Scientist: Which surface of the target, putative copper-exporting P-type ATPase A, does this antibody Fv cover? Here are the sequences.

Target: MAEAKIKIEGMMCGHCQKSVTEAISSLKGVSGVEVNLKDKQATVTYDPKKTNTDAIKAAIVKAGYKA

Starting design: VH: QVQLQESGPGLVKPSETLSLTCTVSGGSVLRRNALNGWIRQPPGKGLEWIGSIDRRGRPDYNPSLKSRVTISVDTSKNQFSLKMNSMTAADTAVYYCARGVVLRGSDDDDDESFALDYWGQGTLVTVSS VL: QSALTQPPSVSGAPGQRVAISCTGSSALLDSDDFLHWYQQLPRTAPKLLIYGASNRPSGVPDRFSGSQSGTSASLVITGLQPEDEADYFCQSIDTNTGDEVFGTGTKVTVL

Predicted starting complex, target first:
Amino acid sequence: MAEAKIKIEGMMCGHCQKSVTEAISSLKGVSGVEVNLKDKQATVTYDPKKTNTDAIKAAIVKAGYKA
Amino acid sequence: QVQLQESGPGLVKPSETLSLTCTVSGGSVLRRNALNGWIRQPPGKGLEWIGSIDRRGRPDYNPSLKSRVTISVDTSKNQFSLKMNSMTAADTAVYYCARGVVLRGSDDDDDESFALDYWGQGTLVTVSS
Amino acid sequence: QSALTQPPSVSGAPGQRVAISCTGSSALLDSDDFLHWYQQLPRTAPKLLIYGASNRPSGVPDRFSGSQSGTSASLVITGLQPEDEADYFCQSIDTNTGDEVFGTGTKVTVL
């Protein structure tokens, strides 16, 4: 398992945190997601055989945020 | 100027479903950087967030209520709605619709806050047989 | 569940200063960006009073001020007026869960 820390712009509310958490958690190969509003950051635990940081960033962008 | 108004029944029988609607005037129910939500207040008590919905229709619910709450948007009527199943006497409260918007700090362009700047007048819902 | 705790009531005579505390876990009070105060006059809806711990919306008198330090936030009313008699609620977001939390509320009585 690998871990990535991804900075995210545009998260200003609790709904934002939950939407990003759900978007990342829905990717195959992701086993853990922690999104923190203060740090403006997602910490993602994933299987590098199934996904990668580019796919994780794309999911965040698709949810309406900048990563 | 945006205004919010709640509508719906004032009396609900135990075990039945509450259905409330918030009508938005002076602006669109869907707005960039805004969330529409519901808050309730039992008589003489504090405020409890129920849930919110964004412009893409993605809801977010208070975990303690999530199993029985649905929030939705009807763009054709410029409204958003609350349904709450399995009502009990403990659900008797004034129900408010509200809108959260992004607000900027006076001296810092990077210091933005999201707060509930628009509130309806509230509607009392009593759960009684 | 996370909680924001306020004193149930405070009182003061006209012209005096009152302060209302709002305390909670570090997750609720680790950033001032998410800390807001609402005023609820009798039999009315809440109204946004302070946002981002210390910013006043247009129309809110400068006798209302807010601050935040550590796991505590404060709303201060100077020059207390009879029309300030109301309930006051802090609100924040748990930065770990995204849950929105209102404070327990404080009734301000003008003597």

Colleague: It covers the Met12–Cys13 loop, the helix from Gly14 to Ser19, and neighboring patches at Val35–Lys38 and Lys62–Tyr65. Numbering is sequential along each chain, without an antibody scheme. All structures and binding effects here are computed, not measured.

Scientist: In the first trial, heavy-chain aspartate 60 to serine replaces a CDR-H2 residue that touches target His15 and forms a salt bridge with Lys18. Before I order it, does it hurt binding?

Colleague: No, it is predicted to help greatly and becomes the current lead. Ser60 still touches both residues and hydrogen-bonds to His15, as heavy-chain Ser52 and Asp54 now do. A smaller, neutral side chain may let the histidine settle in, outweighing the lost salt bridge.

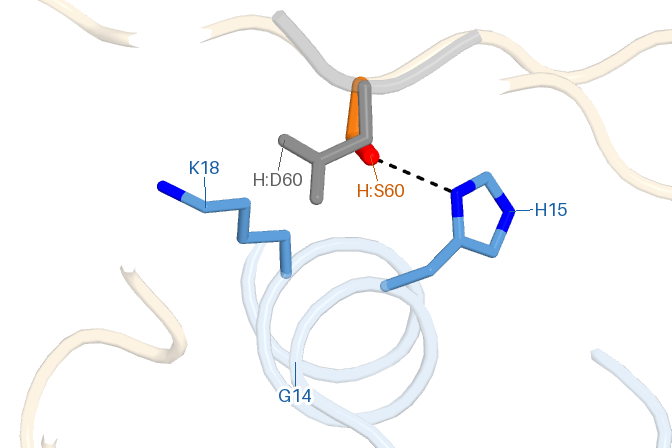
Heavy-chain aspartate 60 to serine beside target Gly14, His15 and Lys18, with the old side chain gray, the new orange and target residues blue. Dashes in these pictures mark polar contacts in a single prediction; a bond that most other predictions lack is treated as absent in the text.

Scientist: Heavy-chain Leu35, in CDR-H1, rests against target His15. If we introduce leucine 35 to phenylalanine, should we expect improvement?

Colleague: No, expect a decline. The ring touches target Cys13 instead, and heavy-chain Ser60 loses its His15 hydrogen bond and Lys18 contact. Leucine's shape probably fits better.

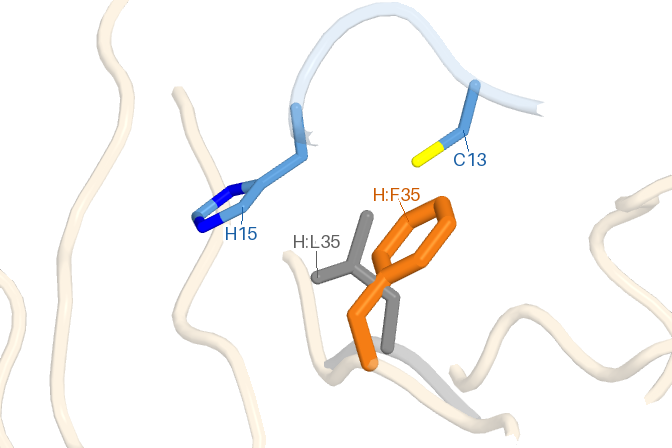
Heavy-chain leucine 35 to phenylalanine, with target Cys13 and His15.

Scientist: Heavy-chain Asp54 hydrogen-bonds to target His15, while light-chain Ile93, in CDR-L3, contacts Cys13, Gly14 and Leu37. Aspartate 54 to leucine with isoleucine 93 to methionine: keep or toss?

Colleague: Toss; predicted binding is far worse, and no reliable complex emerges. Leucine's side chain cannot hydrogen-bond, and methionine is longer than isoleucine, but either substitution could be responsible.

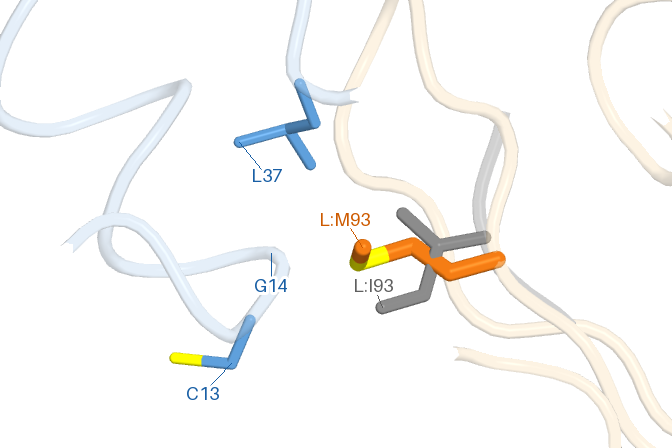
Light-chain isoleucine 93 to methionine, with target Cys13, Gly14 and Leu37.

Scientist: Light-chain Gly98 grazes target Gly14, His15, Gln17 and Lys18. What's the verdict on glycine 98 to asparagine?

Colleague: Unfavorable: much weaker predicted binding, with no trustworthy placement. There may be no room for a side chain so near the helix.

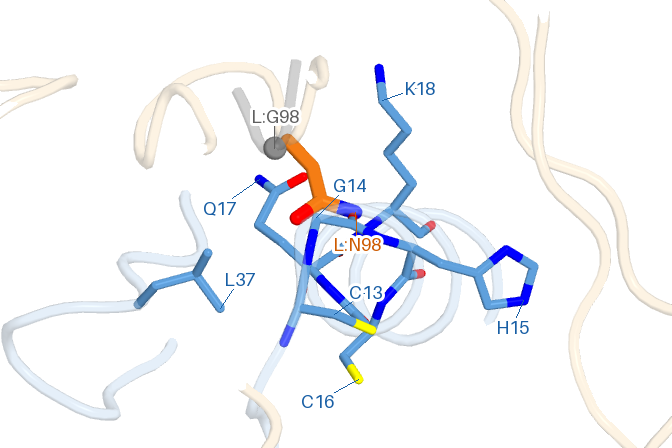
Light-chain glycine 98 to asparagine, overlaid on the earlier pose, with target Cys13 through Lys18 and Leu37.

Scientist: Light-chain Glu100 hydrogen-bonds to the target's Gly14 backbone. If I drop glutamate 100 to serine from the panel, am I missing a better binder?

Colleague: No, predicted binding falls sharply. Serine makes no lasting target contact, and heavy-chain Ser60 loses its hold on His15 and Lys18. Glutamate's reach and charge likely suit the start of a helix, where backbone amides lack partners.

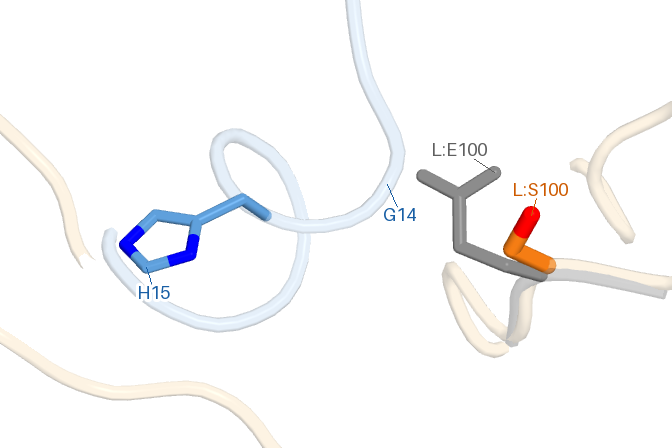
Light-chain glutamate 100 to serine, with target Gly14 and His15.

Scientist: Back to heavy-chain Leu35, against target His15. Does leucine 35 to threonine hurt?

Colleague: Yes, predicted binding suffers. Threonine still touches His15, but heavy-chain Ser52 and Asp54 lose their hydrogen bonds to it. Leucine may position the histidine better for those partners.

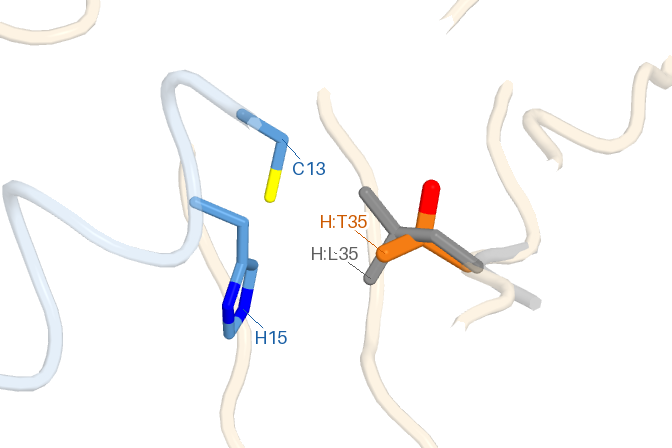
Heavy-chain leucine 35 to threonine, with target Cys13 and His15.

Scientist: Heavy-chain Ile53 only brushes target His15. Should we expect improvement from isoleucine 53 to leucine?

Colleague: No, expect weaker binding. Leucine is equally peripheral. Heavy-chain Arg55 gains a hydrogen bond to the target's Gly64 backbone, but Ser60 loses its His15 bond and Lys18 contact, suggesting that the loop shifts.

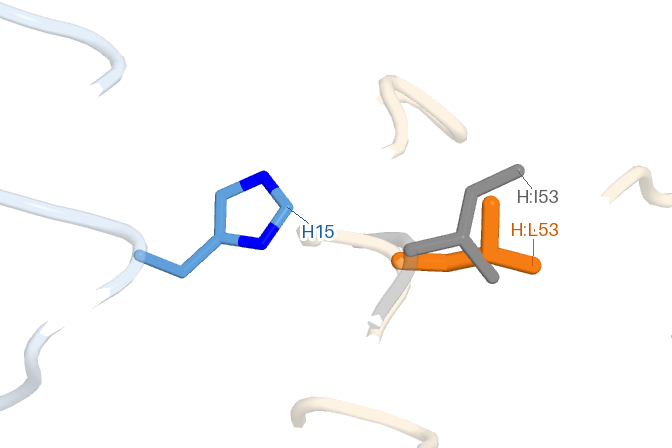
Heavy-chain isoleucine 53 to leucine, with target His15.

Scientist: Heavy-chain Leu35 meets target His15, and light-chain Ile93 meets Cys13, Gly14 and Leu37. Keep or toss leucine 35 to proline with isoleucine 93 to histidine?

Colleague: Toss; modelled binding is far weaker, with no dependable docking. Proline could distort the backbone and histidine could crowd the site, but their effects cannot be separated.

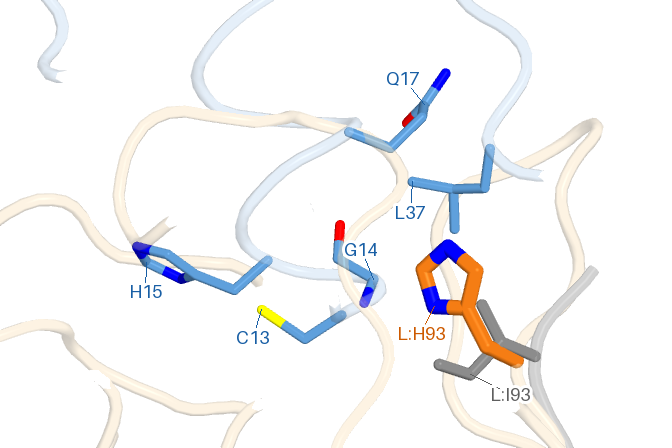
Light-chain isoleucine 93 to histidine, overlaid on the earlier pose, with target Cys13, Gly14, His15, Gln17 and Leu37.

Scientist: Heavy-chain Ser52 hydrogen-bonds to target His15. What's the verdict on serine 52 to glycine?

Colleague: Favorable: stronger predicted binding, so it joins Ser60 in the current lead. Glycine hardly touches His15, while light-chain Thr97 gains a backbone hydrogen bond to target Lys18. The extra room may let the helix sit better.

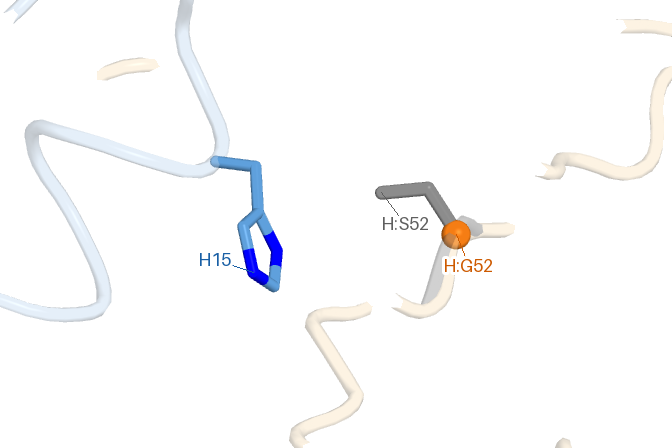
Heavy-chain serine 52 to glycine, with target His15.

Scientist: Heavy-chain Ser60 contacts target His15 and Lys18, and light-chain Ser31, in CDR-L1, skims Lys38. Would skipping serine 60 to histidine with serine 31 to arginine mean missing a better binder?

Colleague: No, predicted binding drops steeply and the arrangement becomes uncertain. Histidine may be too bulky, or arginine may repel Lys38; this trial cannot say which.

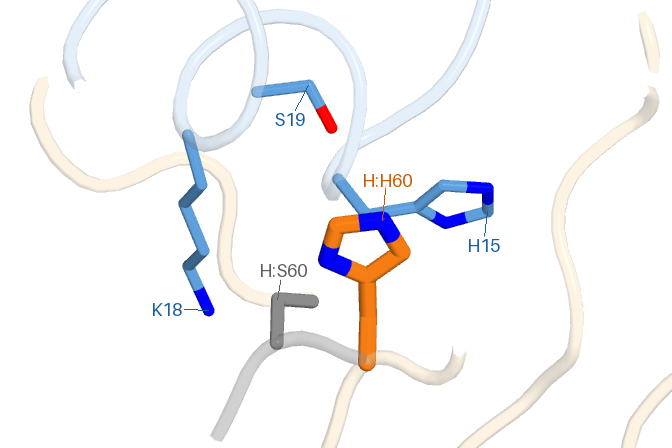
Heavy-chain serine 60 to histidine, with target His15, Lys18 and Ser19.

Scientist: Heavy-chain Ser60 hydrogen-bonds to target His15 and touches Lys18. Before I order serine 60 to asparagine, does it hurt?

Colleague: Yes, badly, in the prediction. Asparagine keeps those contacts and adds a hydrogen bond to target Ser19, so contacts don't explain the loss. Since aspartate also trails serine, size may matter more than charge.

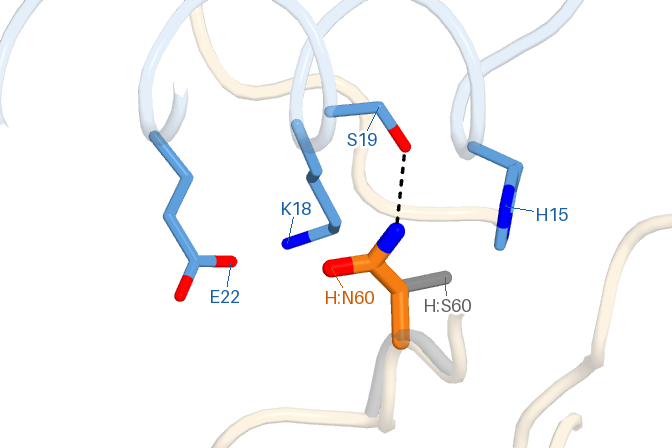
Heavy-chain serine 60 to asparagine, with target His15, Lys18, Ser19 and Glu22.

Scientist: Heavy-chain Arg56 hydrogen-bonds to the target's Lys62 backbone, and light-chain Thr97's backbone bonds to Lys18. Should arginine 56 to lysine with threonine 97 to aspartate improve things?

Colleague: No, expect a large decline. Lysine keeps the Lys62 bond, while aspartate only grazes target Gln17 and Lys18. Losing the threonine's bond may matter, though neither substitution is tested alone.

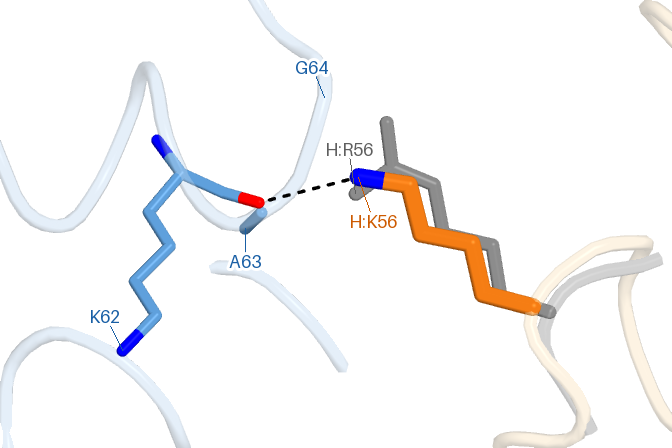
Heavy-chain arginine 56 to lysine, with target Lys62, Ala63 and Gly64.

Scientist: Light-chain Asp30 touches target Lys38 and bonds to it through the backbone, while light-chain Ile93 contacts Cys13 and Gly14. Aspartate 30 to glycine with isoleucine 93 to valine: keep or toss?

Colleague: Keep; predicted binding improves, and both enter the current lead. Glycine preserves the backbone bond, and valine lies against target Leu37. Smaller side chains may ease the fit, but neither earns the credit alone.

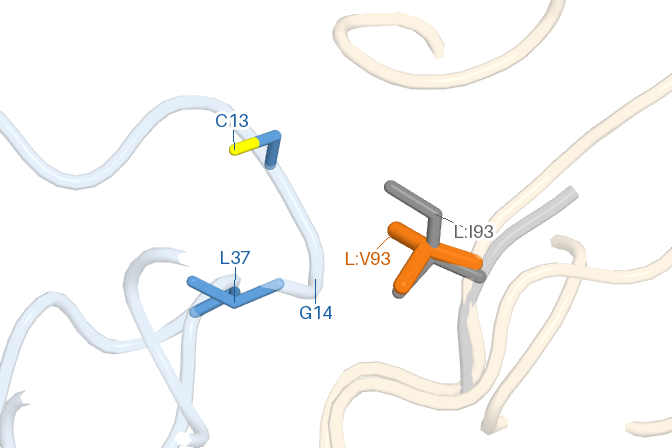
Light-chain isoleucine 93 to valine, with target Cys13, Gly14 and Leu37.

Scientist: Heavy-chain Leu35 still touches target His15. What's the verdict on leucine 35 to phenylalanine in this background?

Colleague: Unfavorable: weaker predicted binding again. This time the ring stays against His15 and no other contacts change, so they offer no explanation.

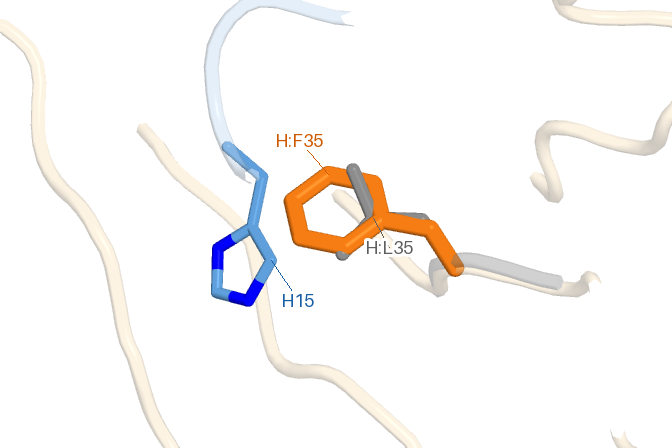
Heavy-chain leucine 35 to phenylalanine, with target His15.

Scientist: Light-chain Glu100 retains its bond to the target's Gly14 backbone. Would omitting glutamate 100 to histidine cost me a better binder?

Colleague: No, expected binding is far poorer, with no convincing complex. Like serine, histidine lacks the carboxylate that seems to suit the helix's start.

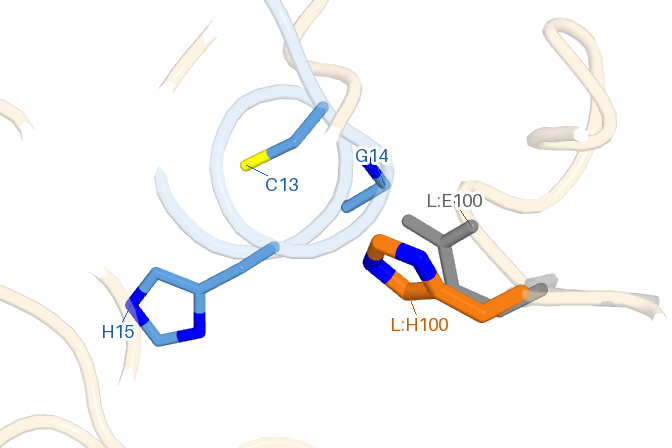
Light-chain glutamate 100 to histidine, overlaid on the earlier pose, with target Cys13, Gly14 and His15.

Scientist: Which design comes out best overall?

Colleague: The one with heavy-chain Gly52 and Ser60 and light-chain Gly30 and Val93. Its predicted binding is far better than the start's, and its interface is modelled confidently.

Final design: VH: QVQLQESGPGLVKPSETLSLTCTVSGGSVLRRNALNGWIRQPPGKGLEWIGGIDRRGRPSYNPSLKSRVTISVDTSKNQFSLKMNSMTAADTAVYYCARGVVLRGSDDDDDESFALDYWGQGTLVTVSS VL: QSALTQPPSVSGAPGQRVAISCTGSSALLGSDDFLHWYQQLPRTAPKLLIYGASNRPSGVPDRFSGSQSGTSASLVITGLQPEDEADYFCQSVDTNTGDEVFGTGTKVTVL

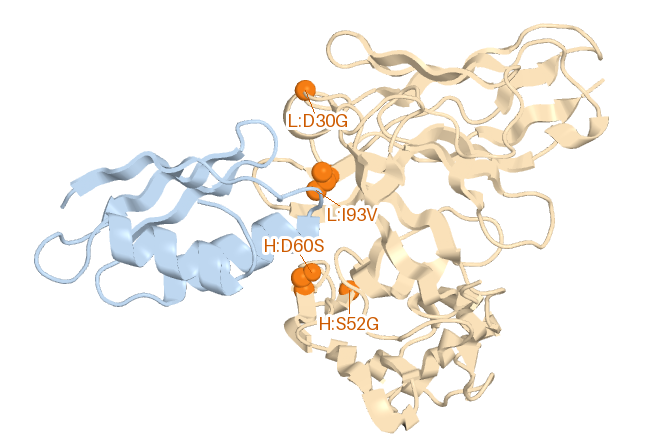
The final complex, with the target pale blue, the binder pale orange and changed side chains as orange spheres.

Scientist: So what does this target want?

Colleague: The predictions favor a close fit around target His15: heavy-chain leucine at 35, glycine at 52, a small hydrogen-bonding serine at 60, and Asp54 as another partner. At the helix, they favor light-chain glycine at 98 and glutamate at 100, with Asp99 pairing with target Lys18.

Heavy-chain Phe114 and light-chain Phe34 and Val93 supply hydrophobic cover for target Met12, Cys13 and Leu37. Heavy-chain Arg56 and Arg58 bond to the target backbone at Lys62 and Ala63, and light-chain Thr95 to that of Leu37. Most of these contacts are not tested individually.

The predictions argue against enlarging heavy-chain 60 or light-chain 98, replacing heavy-chain Leu35 or Ile53, and removing light-chain Glu100's carboxylate. An extra hydrogen bond or salt bridge does not by itself mean better predicted binding.